Designing an antibody Fv against a rubrerythrin protein

The target is a rubrerythrin diiron-binding domain-containing protein from the Bacteroidota/Chlorobiota group.

Target sequence: MKTLEEYISVTSMLEQLIERENENIAQYERMIRSIGDCVVKPLLVSIAQEKREHREMLERELHELNNQFELDEAII

Starting antibody, numbered sequentially along each chain: VH: QVQLQESGPGLVKPSETLSLTCTVSGGSISISGQYWGWIRQPPGKGLEWIGSIGYSGYTYYNPSLKSRVTISVDTSKNQFSLKMNSMTAADTAVYYCAREESIELPGILFALIYYFDYWGQGTLVTVSS VL: QSALTQPPSVSGAPGQRVAISCTGSSAKILLLLGIHWYQQLPRTAPKLLIYGSNKRPSGVPDRFSGSQSGTSASLVITGLQPEDEADYFCQSRLRIIPLEVFGTGTKVTVL

Structure prediction before any mutation:
Amino acid sequence: MKTLEEYISVTSMLEQLIERENENIAQYERMIRSIGDCVVKPLLVSIAQEKREHREMLERELHELNNQFELDEAII
Amino acid sequence: QVQLQESGPGLVKPSETLSLTCTVSGGSISISGQYWGWIRQPPGKGLEWIGSIGYSGYTYYNPSLKSRVTISVDTSKNQFSLKMNSMTAADTAVYYCAREESIELPGILFALIYYFDYWGQGTLVTVSS
Amino acid sequence: QSALTQPPSVSGAPGQRVAISCTGSSAKILLLLGIHWYQQLPRTAPKLLIYGSNKRPSGVPDRFSGSQSGTSASLVITGLQPEDEADYFCQSRLRIIPLEVFGTGTKVTVL
């Protein structure tokens, strides 16, 4: 990160993307619970798992940026 | 209007786990951009944020309490809950639930600000000695 | 041990102007993006008074106003009324360690 404003913007972007993934995952889980036995259920389960993996990628990047910023600024 | 109500035991023994539930009425807990927080206030003292959760289960915790706190949400009941392990006399306080709203901050791309616009009445939790 | 410091008390006669400061105490306060204010009447829950440093929610009288300069903020009450006697707390969010921080609190006494 080169500036405080840039750090705030990028981490806020990642936080919003993570929240979007959380909302999407919750929607898939609700639909999977509601639909019963259905030929598309394995597909929905697979897509939900892919979204959990994407969320993990975003969370890892956010964590890494926060750690690097703390090290660079020595703020605790 | 949105209303929040805390429920749970008012007395907890030392070393045991506090469990509180907040019931939201007059509005849905399932709204993007809104978070649901727990704040406590020891008698005669200031306010301490414990943590907040979105309806999807995404959580933020106060780092000083994170090791012994769990916040959860049940969207089907329009409720969220607090569990706090290893209670001590220092944890005696009024516990509030509150809605944490977010809005964009002009001038910084994607930046949000967060504030508590609706509060429950609070519940006193005493840790007996 | 709050990162946001307020005077413990202020007082004024009815009709007067009082101001309450809210000041950051460390370098990590520089990441505060907005200051919010809450009024807590005796034995009641806090109520949102000002958000985003200077915005009033519906139902809050215009005699309450807020401002922010850097890591310092102020709540001003003009035309002080007896019902304004309460505790007032500022609050902001420390971004690096996402942490909602409340100020130390100010008791307003109406003389």

All structures and binding outcomes here are computer predictions, not measurements.

Trial 1. Is a variant with heavy-chain Ser56Gln and light-chain Leu30Gln predicted to retain less affinity than the starting design? Ser56, in CDR-H2, rests against target Asn22 and Glu23, while Leu30, in CDR-L1, makes no lasting contact.

Result: No, it is predicted to hold more, and both substitutions are carried forward. The pose shifts: Gln56 lies against target Ala26 and Gln27 and hydrogen-bonds to target Arg30, probably helped by its longer polar side chain. Gln30 remains unengaged. Heavy-chain Tyr35 gains hydrogen bonds to target Glu19 and Glu23, and heavy-chain Tyr114 to target Glu19. Heavy-chain Tyr55 leaves target Glu23, and light-chain Ile96 leaves target Phe69.

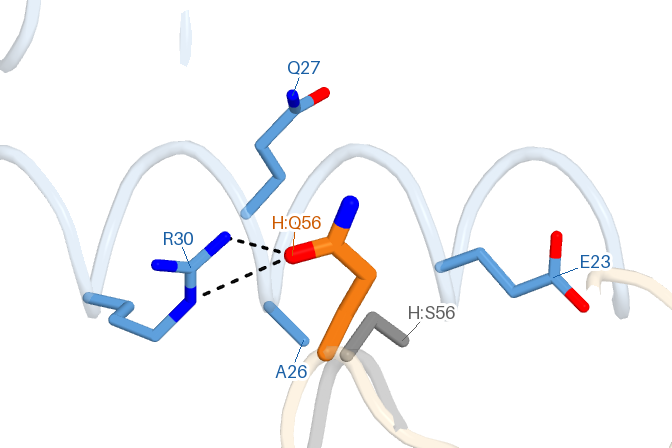
Heavy-chain Ser56Gln in the new pose, with the old side chain gray, the new one orange, and target Glu23, Ala26, Gln27 and Arg30 blue. In every panel, a dashed line is a polar contact in that particular model; the text follows the consensus of the predictions, so the two can differ.

Trial 2. What would heavy-chain Tyr58Arg and light-chain Leu33Asn do to target engagement? Tyr58, in CDR-H2, packs against and hydrogen-bonds to target Asn22, and Leu33, in CDR-L1, grazes target Ile8.

Result: Engagement is predicted to be much weaker than for the best design so far. No reliable pose emerges, so the new contacts are unknown. Trading an aromatic ring for a flexible, charged side chain may be costly, as may placing an amide beside nonpolar target Ile8.

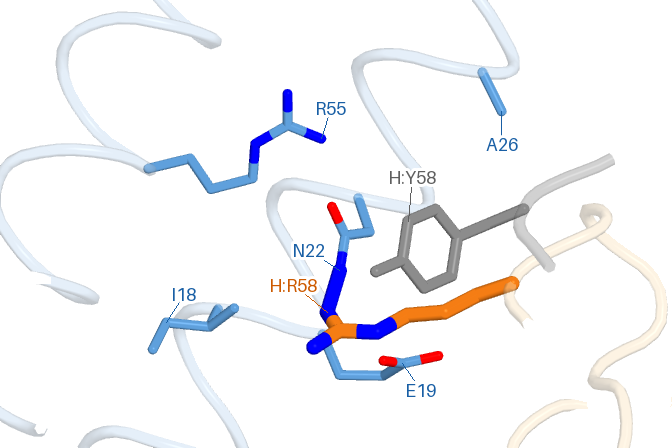
Heavy-chain Tyr58Arg with target Glu19, Asn22, Ala26 and Arg55.

Trial 3. Would one expect poorer binding than the best design so far with heavy-chain Tyr35Leu and light-chain Ile96Pro? Tyr35, in CDR-H1, hydrogen-bonds to target Glu19 and Glu23. Ile96, in CDR-L3, touches target Leu62 and Asn66, and its backbone hydrogen-bonds to target Glu15.

Result: Yes, weaker binding is predicted. Neither new residue keeps a stable contact. Leucine lacks tyrosine's hydroxyl and proline has no backbone NH, so each plausibly deprives the target's glutamates of a hydrogen-bond donor.

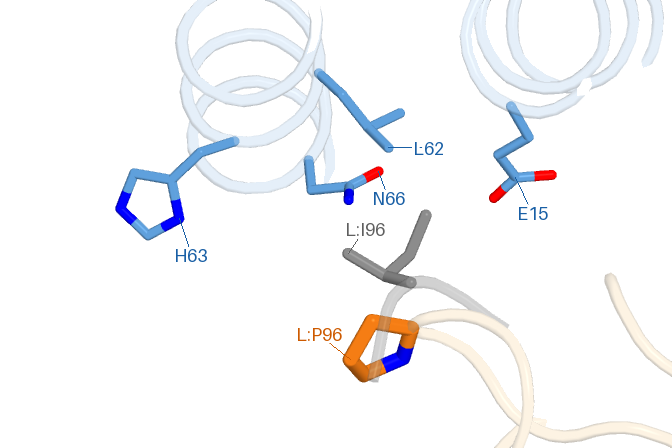
Light-chain Ile96Pro with target Glu15, Leu62, His63 and Asn66.

Trial 4. Is the antibody expected to retain less affinity with heavy-chain Gln56Ser and Ile103Pro? Gln56 reaches target Ala26, Gln27 and Arg30, whereas Ile103, in CDR-H3, has no regular partner on the target.

Result: Yes, it is predicted to retain far less, and it cannot be placed with confidence. Serine is probably too short to reach target Arg30, and proline may also distort CDR-H3.

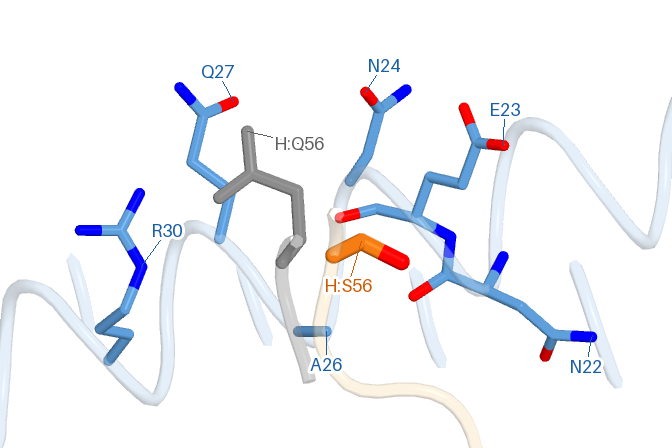
Heavy-chain Gln56Ser, laid onto the earlier pose, with target Glu23, Ala26, Gln27 and Arg30.

Trial 5. What consequence would you predict for heavy-chain Glu104Asp and light-chain Leu32Phe? Glu104, in CDR-H3, brushes target Gln16, and Leu32, in CDR-L1, sits against target Leu4 and Ile8.

Result: Weaker engagement is expected. Neither replacement holds a contact. Light-chain Leu33 settles onto target Ile8, but light-chain Ile29 leaves target Phe69, and target Glu15 loses its packing with light-chain Arg95 and its hydrogen bond to light-chain Ile96. These indirect losses may contribute.

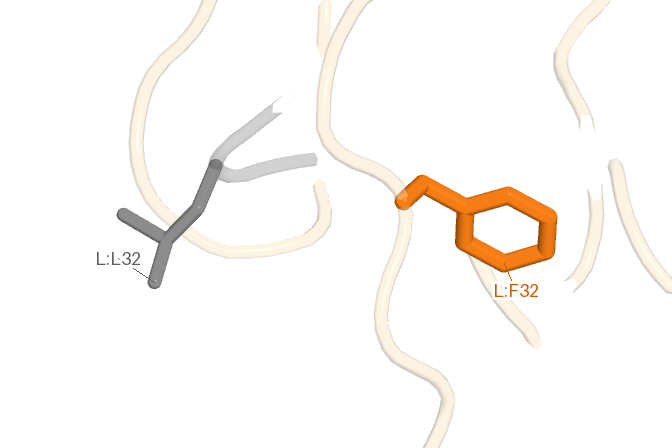
Light-chain Leu32Phe in the new pose, with no target residue near enough to draw.

Trial 6. Would one expect the antibody to bind less well with heavy-chain Ser32Gly and Leu112Gly? Ser32, in CDR-H1, only just meets target Glu23, while Leu112, in CDR-H3, leans on target Gln16.

Result: Yes, much weaker binding is expected, with no dependable pose. Glycine offers no side chain for packing and frees the backbone, so the pair may both uncover target Gln16 and loosen the loops.

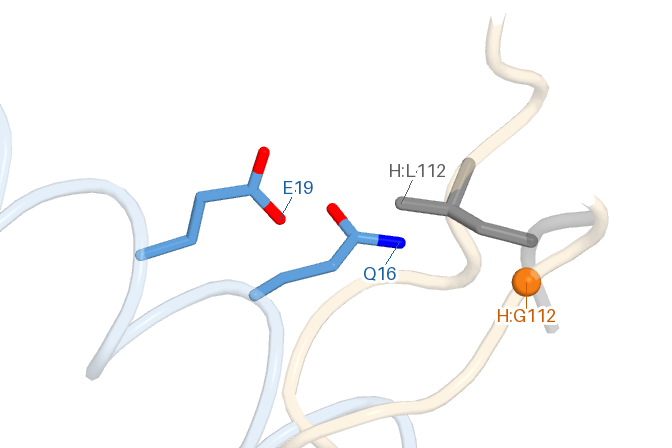
Heavy-chain Leu112Gly, laid onto the earlier pose, with target Gln16 and Glu19.

Trial 7. Does a variant with heavy-chain Leu109Tyr and light-chain Leu32Ile retain less predicted affinity? Leu109, in CDR-H3, hydrogen-bonds through its backbone to target Ser9, and Leu32 contacts target Leu4 and Ile8.

Result: Yes, its computed affinity is lower. Both replacements preserve those contacts, and heavy-chain Ile108 adds packing against target Ser9. The contacts do not explain the decline.

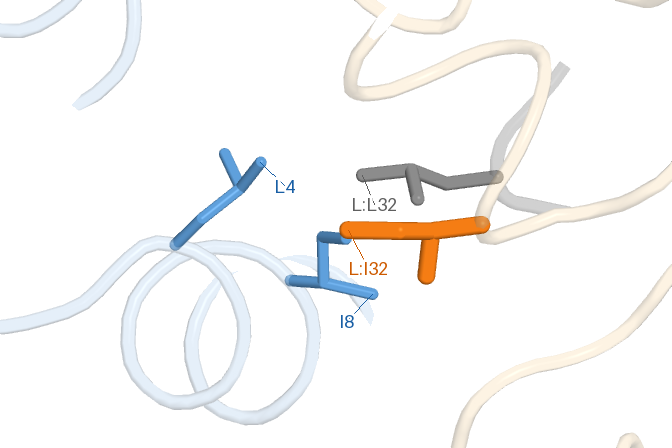
Light-chain Leu32Ile with target Leu4 and Ile8.

Trial 8. How would heavy-chain Tyr60Ser and Leu109Thr affect engagement? Tyr60, in CDR-H2, skims target Glu19, and the Leu109 backbone bonds to target Ser9.

Result: Weaker engagement is predicted. Thr109 keeps the backbone bond and heavy-chain Ile108 again meets target Ser9, but Ser60 has no lasting contact. The cost may lie elsewhere: heavy-chain Gln56 loses its bond to target Arg30, and target Glu15 loses the same light-chain contacts as in trial 5.

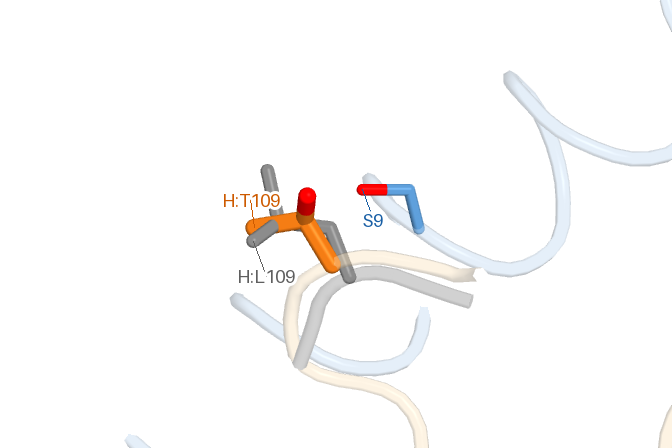
Heavy-chain Leu109Thr with target Ser9.

Trial 9. Would one expect poorer binding with heavy-chain Ser32Thr and light-chain Leu32Trp? The serine lightly touches target Glu23, and the leucine rests on target Leu4 and Ile8.

Result: No, better binding is predicted, and this becomes the best design so far, with both substitutions kept. Thr32 grazes target Arg20, while Trp32 has no stable contact. Heavy-chain Tyr60 now hydrogen-bonds to target Asn22, light-chain Lys28 forms a salt bridge with target Glu70, and light-chain Gln30 meets target Tyr7, although light-chain Ile29 leaves target Phe69. The benefit appears indirect, perhaps from repositioned loops, and cannot be assigned to either substitution alone.

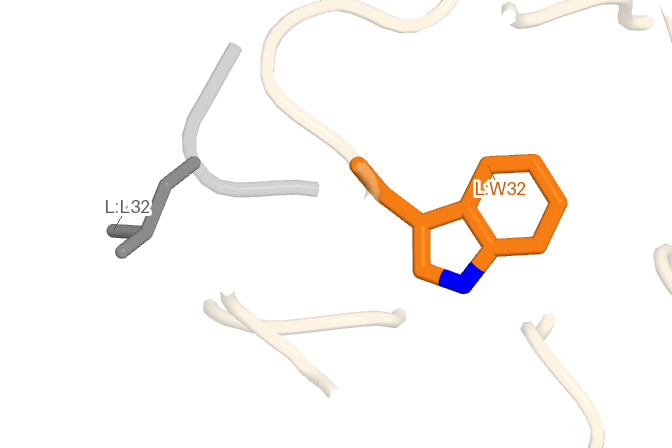
Light-chain Leu32Trp in the new pose, with no target residue near enough to draw.

Trial 10. Is the antibody expected to retain less affinity with heavy-chain Gln56Asn and Phe110Met? Gln56 contacts target Ala26, Gln27 and Arg30. Phe110, in CDR-H3, covers target Ser12 and Met13, and its backbone hydrogen-bonds to target Gln16.

Result: Yes, it is predicted to retain far less, and its placement is uncertain. Although both changes look mild, asparagine shortens the amide's reach and methionine lacks the broad, rigid ring. Either could be responsible.

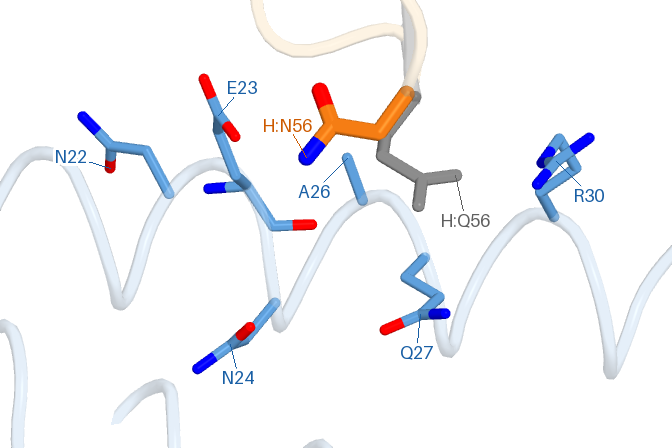
Heavy-chain Gln56Asn, laid onto the earlier pose, with target Glu23, Ala26, Gln27 and Arg30.

Trial 11. What would you predict for engagement after heavy-chain Thr32Asn and light-chain Gln30Trp? Thr32 brushes target Arg20, and Gln30 lies against target Tyr7 and Phe69.

Result: Modelled engagement is weaker. Asn32 makes no regular contact, while Trp30 spreads across target Leu4, Tyr7, Ile8 and Phe69. The hydrogen bond to target Asn22 passes from heavy-chain Tyr60 to heavy-chain Tyr58, and light-chain Ile96 loses its bond to target Glu15. Broader hydrophobic contact apparently fails to offset the other changes.

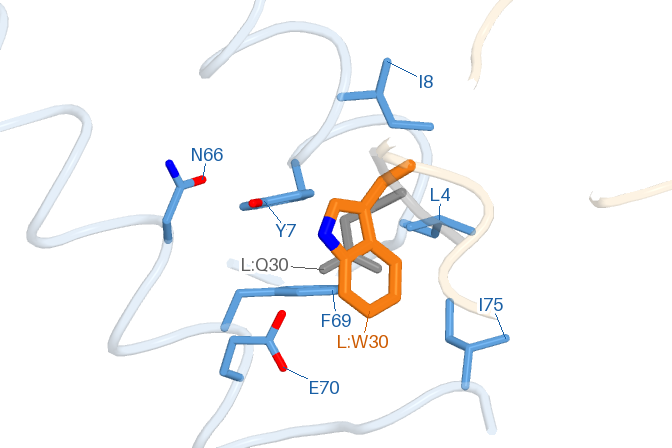
Light-chain Gln30Trp with target Leu4, Tyr7, Ile8 and Phe69.

Trial 12. Would one expect poorer binding with heavy-chain Tyr35Arg and light-chain Leu31Ile? Tyr35 packs against and hydrogen-bonds to target Glu19, and Leu31, in CDR-L1, just reaches target Asn66.

Result: Yes, far weaker binding is predicted. Arg35 does form a salt bridge with target Glu19, and Ile31 contacts target Tyr7, Ile8 and Phe69. Heavy-chain Tyr55 and Tyr58 also meet target Glu23, and heavy-chain Glu104 bonds to target Gln16. However, heavy-chain Gln56 leaves target Ala26, and the hydrogen bond and salt bridge gained in trial 9 disappear. The new contacts may come at the expense of a better overall fit.

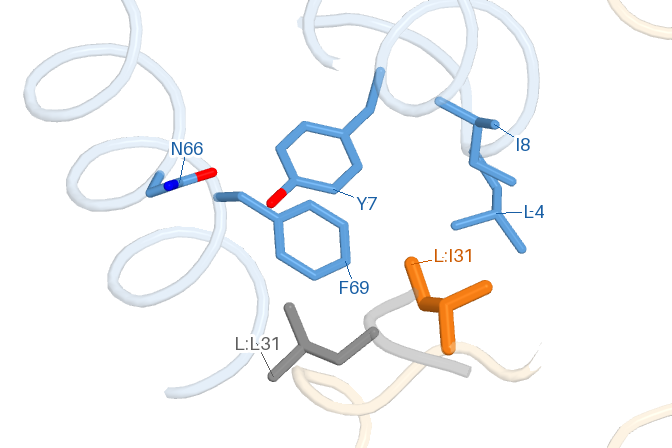
Light-chain Leu31Ile with target Tyr7, Ile8, Asn66 and Phe69.

Trial 13. Is a variant with heavy-chain Gly57Pro and Phe110Arg expected to retain less affinity? Gly57, in CDR-H2, grazes target Ala26, and Phe110 engages target Ser12, Met13 and Gln16.

Result: Yes, predicted affinity falls sharply, with no trustworthy pose. Proline could strain the loop beside heavy-chain Gln56, and charged arginine is probably a poor replacement for a ring lying against target Met13.

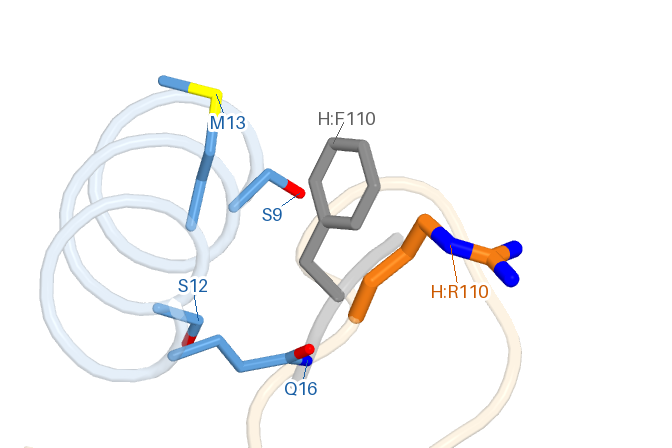
Heavy-chain Phe110Arg, laid onto the earlier pose, with target Ser9, Ser12, Met13 and Gln16.

Trial 14. What consequence would heavy-chain Tyr58Thr and light-chain Leu33Ile have for engagement? Tyr58 rests on target Asn22, and Leu33 on target Ile8.

Result: Much weaker engagement is predicted, and the complex is too uncertain to show new contacts. Threonine lacks the aromatic face, and isoleucine branches closer to the backbone than leucine. Together with trial 2, this suggests that side-chain shape matters at one or both positions.

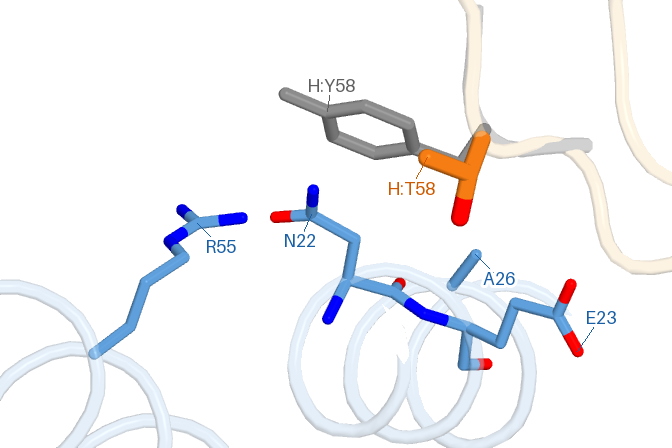
Heavy-chain Tyr58Thr, laid onto the earlier pose, with target Asn22, Glu23, Ala26 and Arg55.

Trial 15. Would one expect poorer binding with heavy-chain Gln56Ser and light-chain Gln30Leu, which restore the starting residues? Gln56 contacts target Ala26, Gln27 and Arg30, and Gln30 touches target Tyr7 and Phe69.

Result: Yes, much weaker binding is predicted. Ser56 packs against target Glu23 instead, Leu30 holds no contact, and heavy-chain Tyr60 loses its bond to target Asn22. This supports the value of the glutamine pair without separating their contributions.

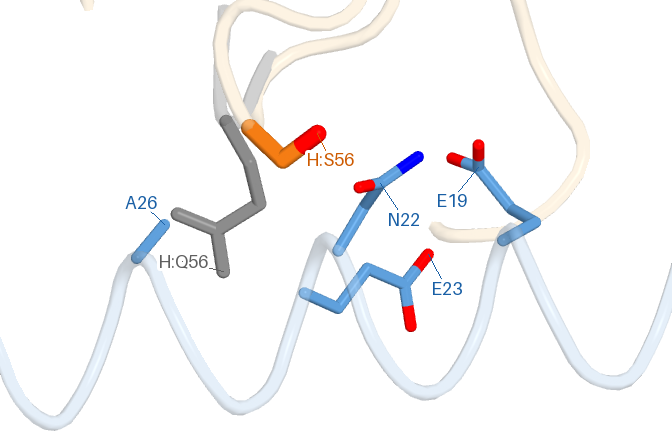
Heavy-chain Gln56Ser in the new pose, with target Glu19, Asn22, Glu23 and Ala26.

The best design overall comes from trial 9 and carries heavy-chain Ser32Thr and Ser56Gln with light-chain Leu30Gln and Leu32Trp. It is predicted to bind far better than the start, with moderate confidence in the modelled interface.

Final sequence: VH: QVQLQESGPGLVKPSETLSLTCTVSGGSISITGQYWGWIRQPPGKGLEWIGSIGYQGYTYYNPSLKSRVTISVDTSKNQFSLKMNSMTAADTAVYYCAREESIELPGILFALIYYFDYWGQGTLVTVSS VL: QSALTQPPSVSGAPGQRVAISCTGSSAKIQLWLGIHWYQQLPRTAPKLLIYGSNKRPSGVPDRFSGSQSGTSASLVITGLQPEDEADYFCQSRLRIIPLEVFGTGTKVTVL

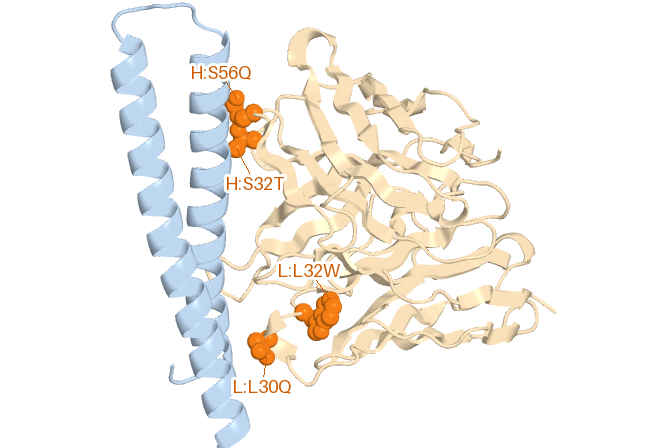
The whole final complex, with the target pale blue, the antibody pale orange, and side chains that differ from the start as orange spheres.

What does this target want from a binder? On the heavy chain, the predictions favor tyrosines at 35 and 114 bonding to target Glu19, tyrosines at 58 and 60 around target Asn22, and a glutamine at 56 long enough to reach target Arg30. In CDR-H3 they favor nonpolar Ile108, Leu109, Phe110 and Leu112 along the target helix from Ile8 to Gln16, combining packing with backbone hydrogen bonds.

On the light chain, they favor positive Lys28 and Arg95 opposite target Glu70 and Glu15, respectively, Gln30 against target Tyr7 and Phe69, and nonpolar Leu33 on target Ile8. Light-chain Ile96 adds packing against target Leu62 and Asn66 and a backbone bond to target Glu15.

The predictions discourage shortening heavy-chain Gln56, replacing the contacting aromatic rings, and putting proline or glycine at the loop positions tried, though each lesson rests on paired substitutions. They favor preserving the hydrogen-bond network across both chains over adding local packing or a salt bridge at its expense.